Researcher: A tryptophan on one strand of this target, a ketosteroid isomerase-related protein from Chloroflexota, touches all three helices of a 66-residue minibinder.

The target sequence is: MEESVRAVLALWDAFDHLDFDAAGALLADDFVCEWPQSGERIRGRANFVAVNAHYPGRWRIRVLRVVAGGDEVVTEVEATWGEEKARAISFFRVRNGRICHLREFWPEPYPAQAWRAAWVEQG

The starting binder is: MNMFPAMVAKVFAAIDLLKKLYKGSSPEEVKEAVRTATDDISEEFKGDPEETEYLYENMVDMFFNQ

Predicted structure:
Amino acid sequence: MEESVRAVLALWDAFDHLDFDAAGALLADDFVCEWPQSGERIRGRANFVAVNAHYPGRWRIRVLRVVAGGDEVVTEVEATWGEEKARAISFFRVRNGRICHLREFWPEPYPAQAWRAAWVEQG
Amino acid sequence: MNMFPAMVAKVFAAIDLLKKLYKGSSPEEVKEAVRTATDDISEEFKGDPEETEYLYENMVDMFFNQ
């Protein structure tokens, strides 16, 4: 397992256990998180930890897929609360064993489209 | 992050309403009201006991400490 992948998986494990000190320790001092869908940017380890620590729901995290190349790691994870499910696609950059950048998407589910029903299966 | 937007929207709406209705109320009265709101939200989204209790604690904190 690559060092970069280990750091990213450790971050998700820390989040799954709500261990925000452990999560913060995996981030570089100059860490930045971007959320393109809302246009928000989080600068710094402390701000990122604070956002997650103030989230009101106790999530559970399951890592569905990891793809890595060079200093970049991409994950697909599922977060759950009760019967609610969310999906995140997260693009990480790792430098010197610490995560320095995160660009993250939280896609919304949408209904199957009737116009293309003949060519797709429902999963 | 945009986890569980429907549940989160209900949480913040509930906190906003509770702050209006229970301004100046005793901590005991506030916690009882927060518990009721938490249980309603948890029932709607099928939260388990751990998820529900965590939510309750955070909602109490949000009421008193913002």

Modeller: That is the target's W81, which shares the site with Y55, P56, W59 and several glutamates. Every structure and binding effect here comes from computation rather than measurement.

Researcher: Is the P5M variant a poorer binder than the starting design?

Modeller: No, it is predicted to be equivalent. P5, in the binder's N-terminal loop, only grazes target E108, and methionine finds no lasting partner. The start remains the running best.

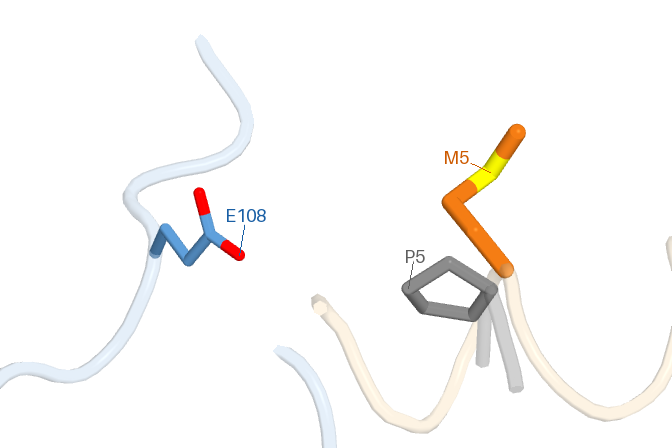
P5M beside target E108, with the old side chain gray, the new one orange and target residues blue. Each close-up shows one of several predicted models, with close polar atoms joined by dashes; only those that persist from model to model count as bonds in the text.

Researcher: If the K46R variant were made, would it lose grip?

Modeller: No, its predicted grip stays the same. Either side chain in this binder loop rests against target E83. Arginine adds a salt bridge to no evident benefit, so lysine stays.

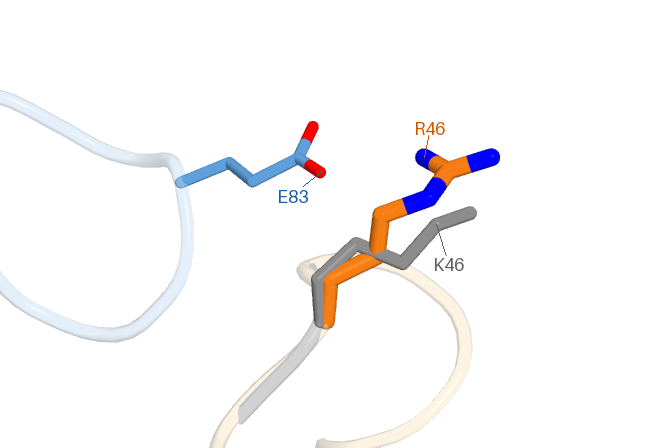
K46R beside target E83.

Researcher: Would M3R be a step backward?

Modeller: No, a predicted step forward, and the new running best. Loop residue M3 lies against target Y55, W59, A79 and W106, whereas arginine forms a salt bridge with target E108. The pose shifts, bringing binder P5 and M7 onto target W59, so the gain may reflect both charge pairing and repacking.

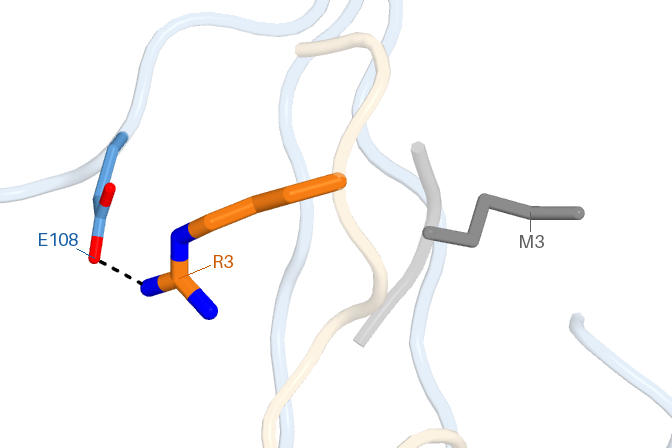
M3R near target E108, with the old binder laid onto the new pose.

Researcher: Is this binder improved by N2G?

Modeller: It appears so in the model, and the mutation is kept. N2 only brushes target W106, while glycine makes a backbone hydrogen bond to target E108. Its flexibility may help the loop reach.

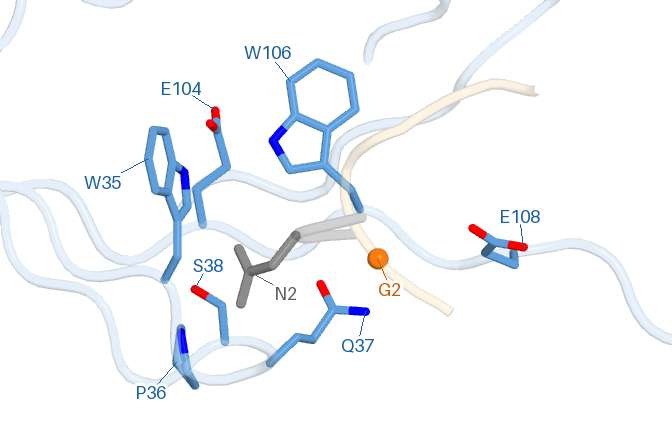
N2G with target residues including W35, W106 and E108.

Researcher: Is the variant with P5M's position changed again, as P5K, together with M7R and G47S, a poorer binder than the running best?

Modeller: Yes, it is predicted to be far poorer and is dropped. Binder P5 and M7, the latter in helix 1, both lose their packing with target W59 as the pose shifts. R7 gains a salt bridge to target E84, and position 47 stays peripheral. Charges may suit this aromatic patch badly, but no single mutation can be blamed.

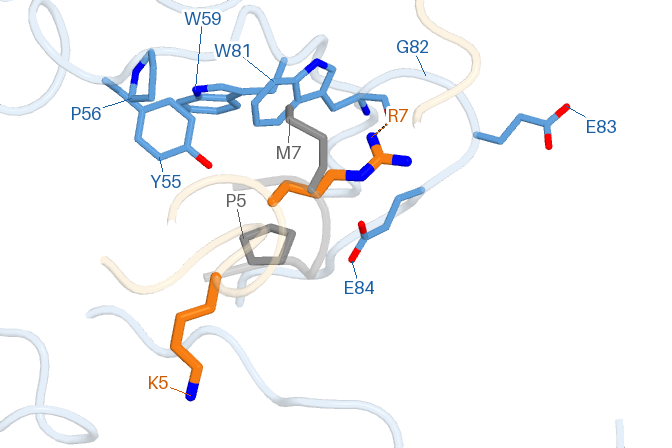
M7R and P5K with target residues including W59, W81 and E84.

Researcher: Would the M1V variant lose grip?

Modeller: No, the computed grip is unchanged, and M1 stays. Valine gives up a backbone hydrogen bond to target E108, while binder R3 settles against that glutamate, perhaps compensating.

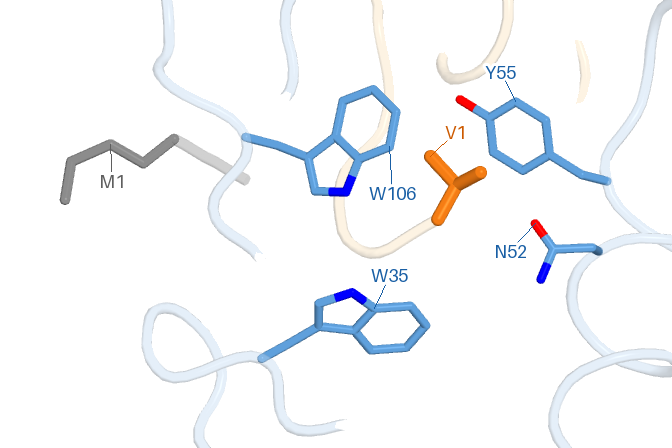
M1V near target W35, N52, Y55 and W106, with the old binder laid onto the new pose.

Researcher: Would V34I be a step backward?

Modeller: No, the prediction is more like standing still. Neither side chain at this helix 2 position holds a target contact, and valine stays.

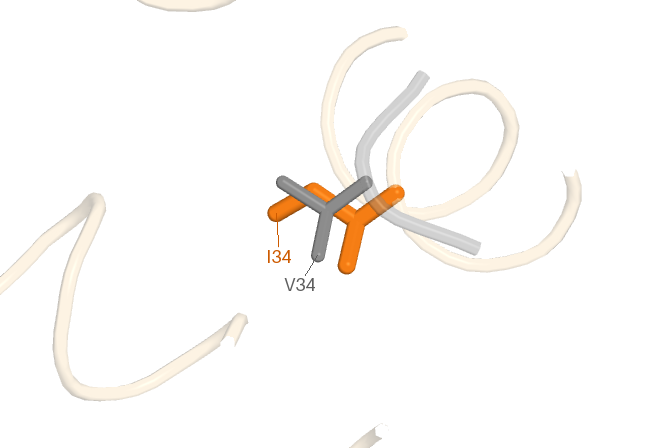
V34I, with no target residue close enough to draw.

Researcher: Is the binder improved by G47S, E51D and T52I together?

Modeller: It appears not; predicted binding worsens greatly, and none is kept. In helix 3, E51 hydrogen-bonds to the backbone of target G82. The shorter aspartate pairs with target R60 instead. Binder S47 gains a hydrogen bond to target W81, and I52 has no stable contact. Lost reach to G82 may matter, though the mutations are not separated.

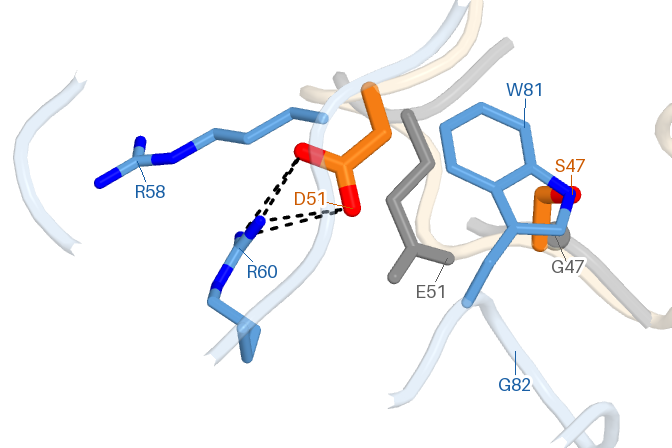
E51D and G47S with target R58, R60, W81 and G82.

Researcher: Is the V8S variant a poorer binder than the running best?

Modeller: Yes, much poorer by prediction, so valine stays. From helix 1, V8 nestles against target Y55, P56 and W59. Serine offers just a hydrogen bond to Y55, and binder P5 and M7 also leave W59. A small polar group probably cannot replace that nonpolar packing.

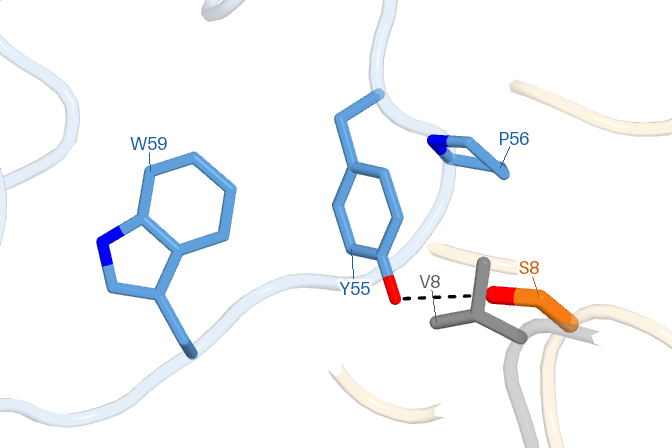
V8S with target Y55, P56 and W59.

Researcher: If the M7L variant were made, would it lose grip?

Modeller: Yes, its modelled grip loosens sharply, so methionine stays. M7 spans target W59, W81 and E84, with a backbone hydrogen bond to E84. Leucine retains only W81. Both are hydrophobic, which suggests that methionine's length and unbranched shape matter.

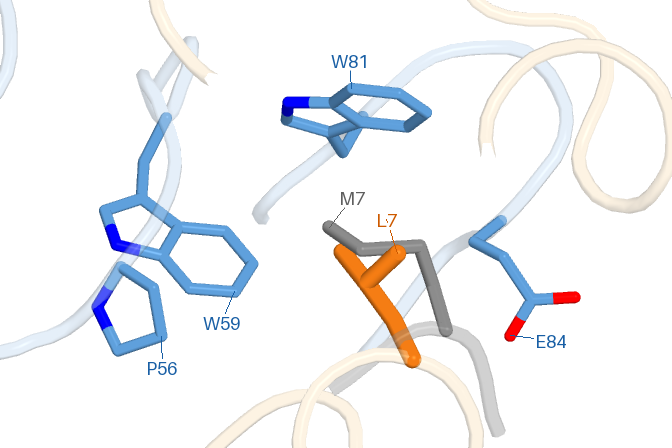
M7L with target P56, W59, W81 and E84.

Researcher: Would combining G2Y, F4K and F45K be a step backward?

Modeller: Yes, predicted binding worsens severely, and the variant is discarded. It cannot be placed reliably, so its contacts are unknown. Beforehand, binder G2 bonds to target E108, which binder F4 skims, and F45 in helix 2 sits against target W81 and E84. Losing that ring may contribute, but all three changes are suspects.

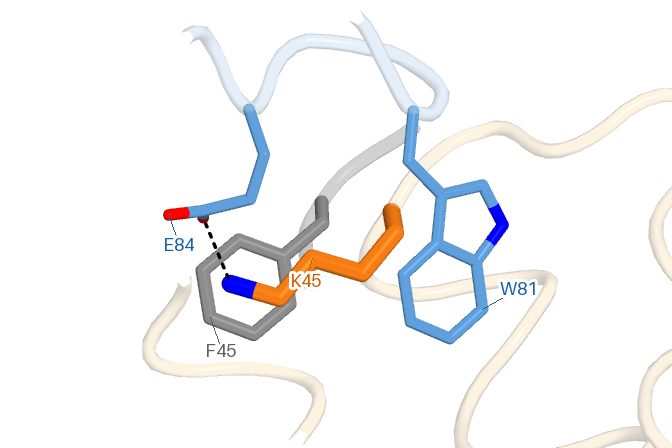
F45K with target W81 and E84.

Researcher: Is the binder improved by F4V, P5T and A6N together?

Modeller: It appears so, by a large predicted margin, making this the running best. Threonine keeps proline's contact with target W59 and adds hydrogen bonds to target E84 and, through its backbone, Y55. Unlike proline, it has a hydroxyl and a backbone NH to offer. Binder V4 makes little contact, N6 preserves a backbone bond to target E84, and binder M1 now engages target N52, Y55 and W59. Credit belongs to the three mutations jointly.

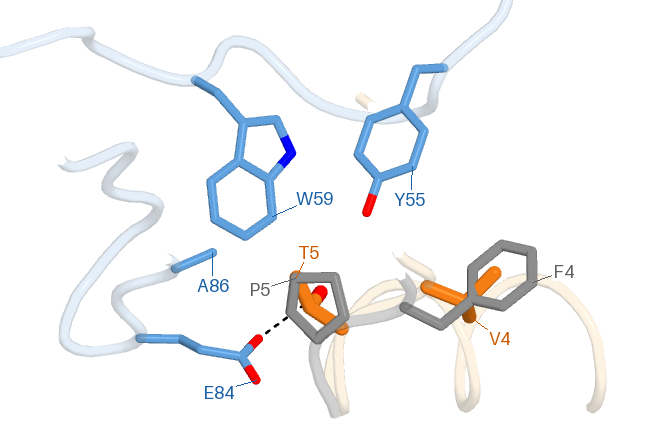
P5T and F4V with target Y55, W59, E84 and A86.

Researcher: Is the F45R variant a poorer binder than that running best?

Modeller: Yes, it is predicted to be far poorer and is set aside. No trustworthy pose emerges to show where arginine goes. Plausibly, a charged chain substitutes badly for the phenyl ring against target W81, even with target E84 nearby.

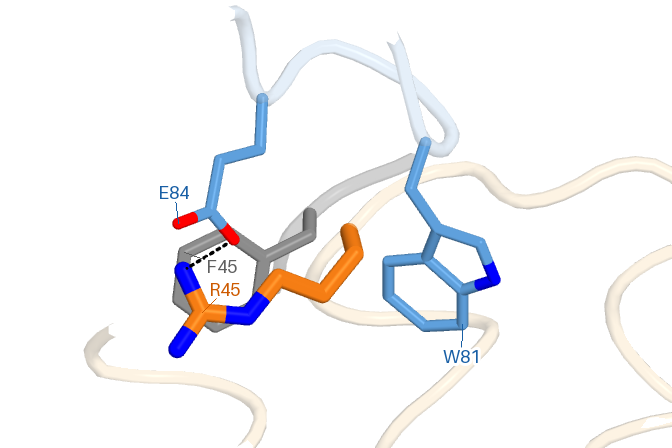
F45R with target W81 and E84.

Researcher: Would the F45L variant lose grip?

Modeller: Yes, its expected grip loosens, though less than with arginine. Leucine keeps the contact with target W81 and the backbone bond to target E83, but no longer touches target E84, which also loses its hydrogen bond from binder T5. The broader ring seems to fill this spot better, and F45 stays.

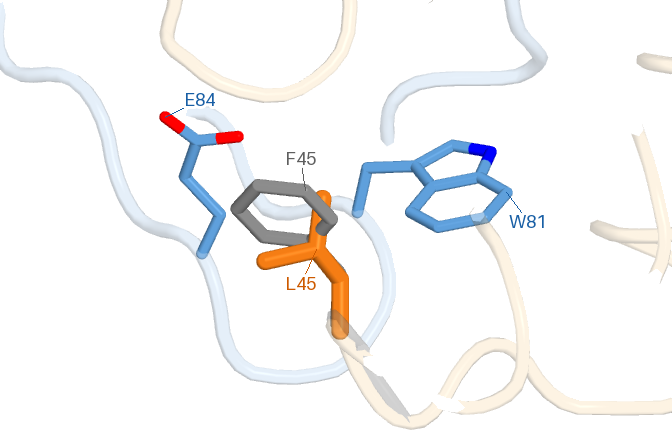
F45L with target W81 and E84.

Researcher: Would M7L be a step backward now that V4, T5 and N6 are present?

Modeller: Yes, predicted binding worsens, though less steeply than before, and M7 stays. Leucine now matches methionine's contacts with target W59, W81 and E84, so these do not explain the drop. Binder T5 trades its hydrogen bond to target E84 for one to target Y55, which may point to an indirect cost.

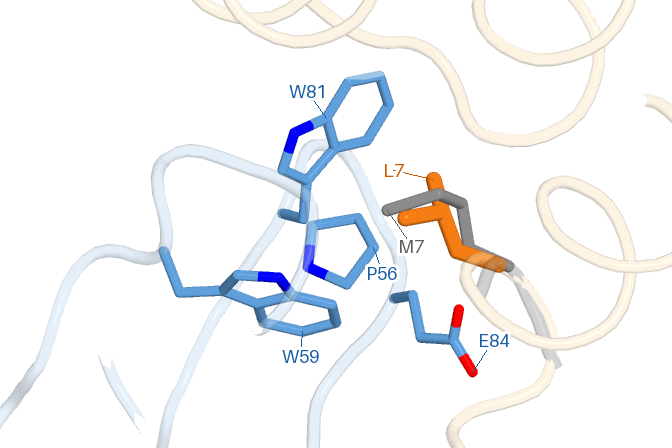
M7L with target P56, W59, W81 and E84.

Researcher: Is the binder improved by M1F?

Modeller: It appears not; predicted binding hardly changes, and M1 stays. Both residues lie against target Y55, W59, A79 and W106 and bond through their backbone to target N52. This patch seems to accept either large hydrophobic side chain.

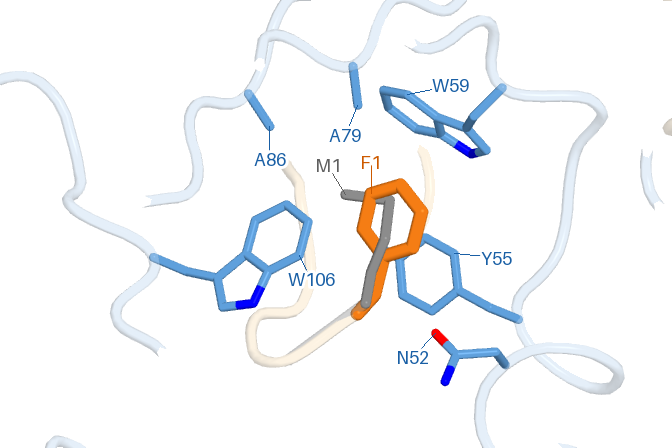
M1F with target N52, Y55, W59, A79, A86 and W106.

Researcher: Which design is best overall?

Modeller: The one carrying N2G, M3R, F4V, P5T and A6N. It is predicted to bind far better than the start, with a confidently modelled interface.

Its sequence is: MGRVTNMVAKVFAAIDLLKKLYKGSSPEEVKEAVRTATDDISEEFKGDPEETEYLYENMVDMFFNQ

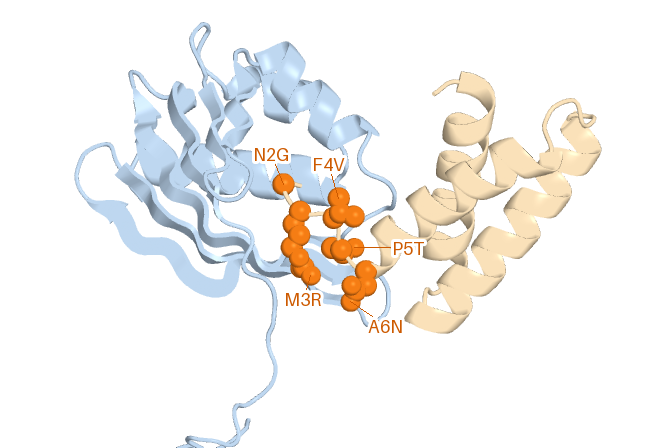
The final complex, with the target pale blue, the binder pale orange and side chains that differ from the start as orange spheres.

Researcher: What does this target want from a binder?

Modeller: The predictions favor well-fitted nonpolar side chains at the centre: binder M7 across target W59 and W81, binder V8 on target Y55 and P56, and binder F45 against target W81 and E84. Helix 3 adds binder L55 on target P56 and W81, and binder E51 reaching the backbone of target G82.

In the binder's N-terminal loop they favor glycine at 2, arginine at 3 facing target E108, and the V4, T5 and N6 combination, with hydrogen bonds to target Y55 and E84. Position 1 takes methionine or phenylalanine about equally.

They argue against leucine at binder position 7, serine at 8, and a smaller or charged residue at 45. An added salt bridge or hydrogen bond is no guarantee of a predicted gain, especially when central packing on the target's tryptophans is given up for it.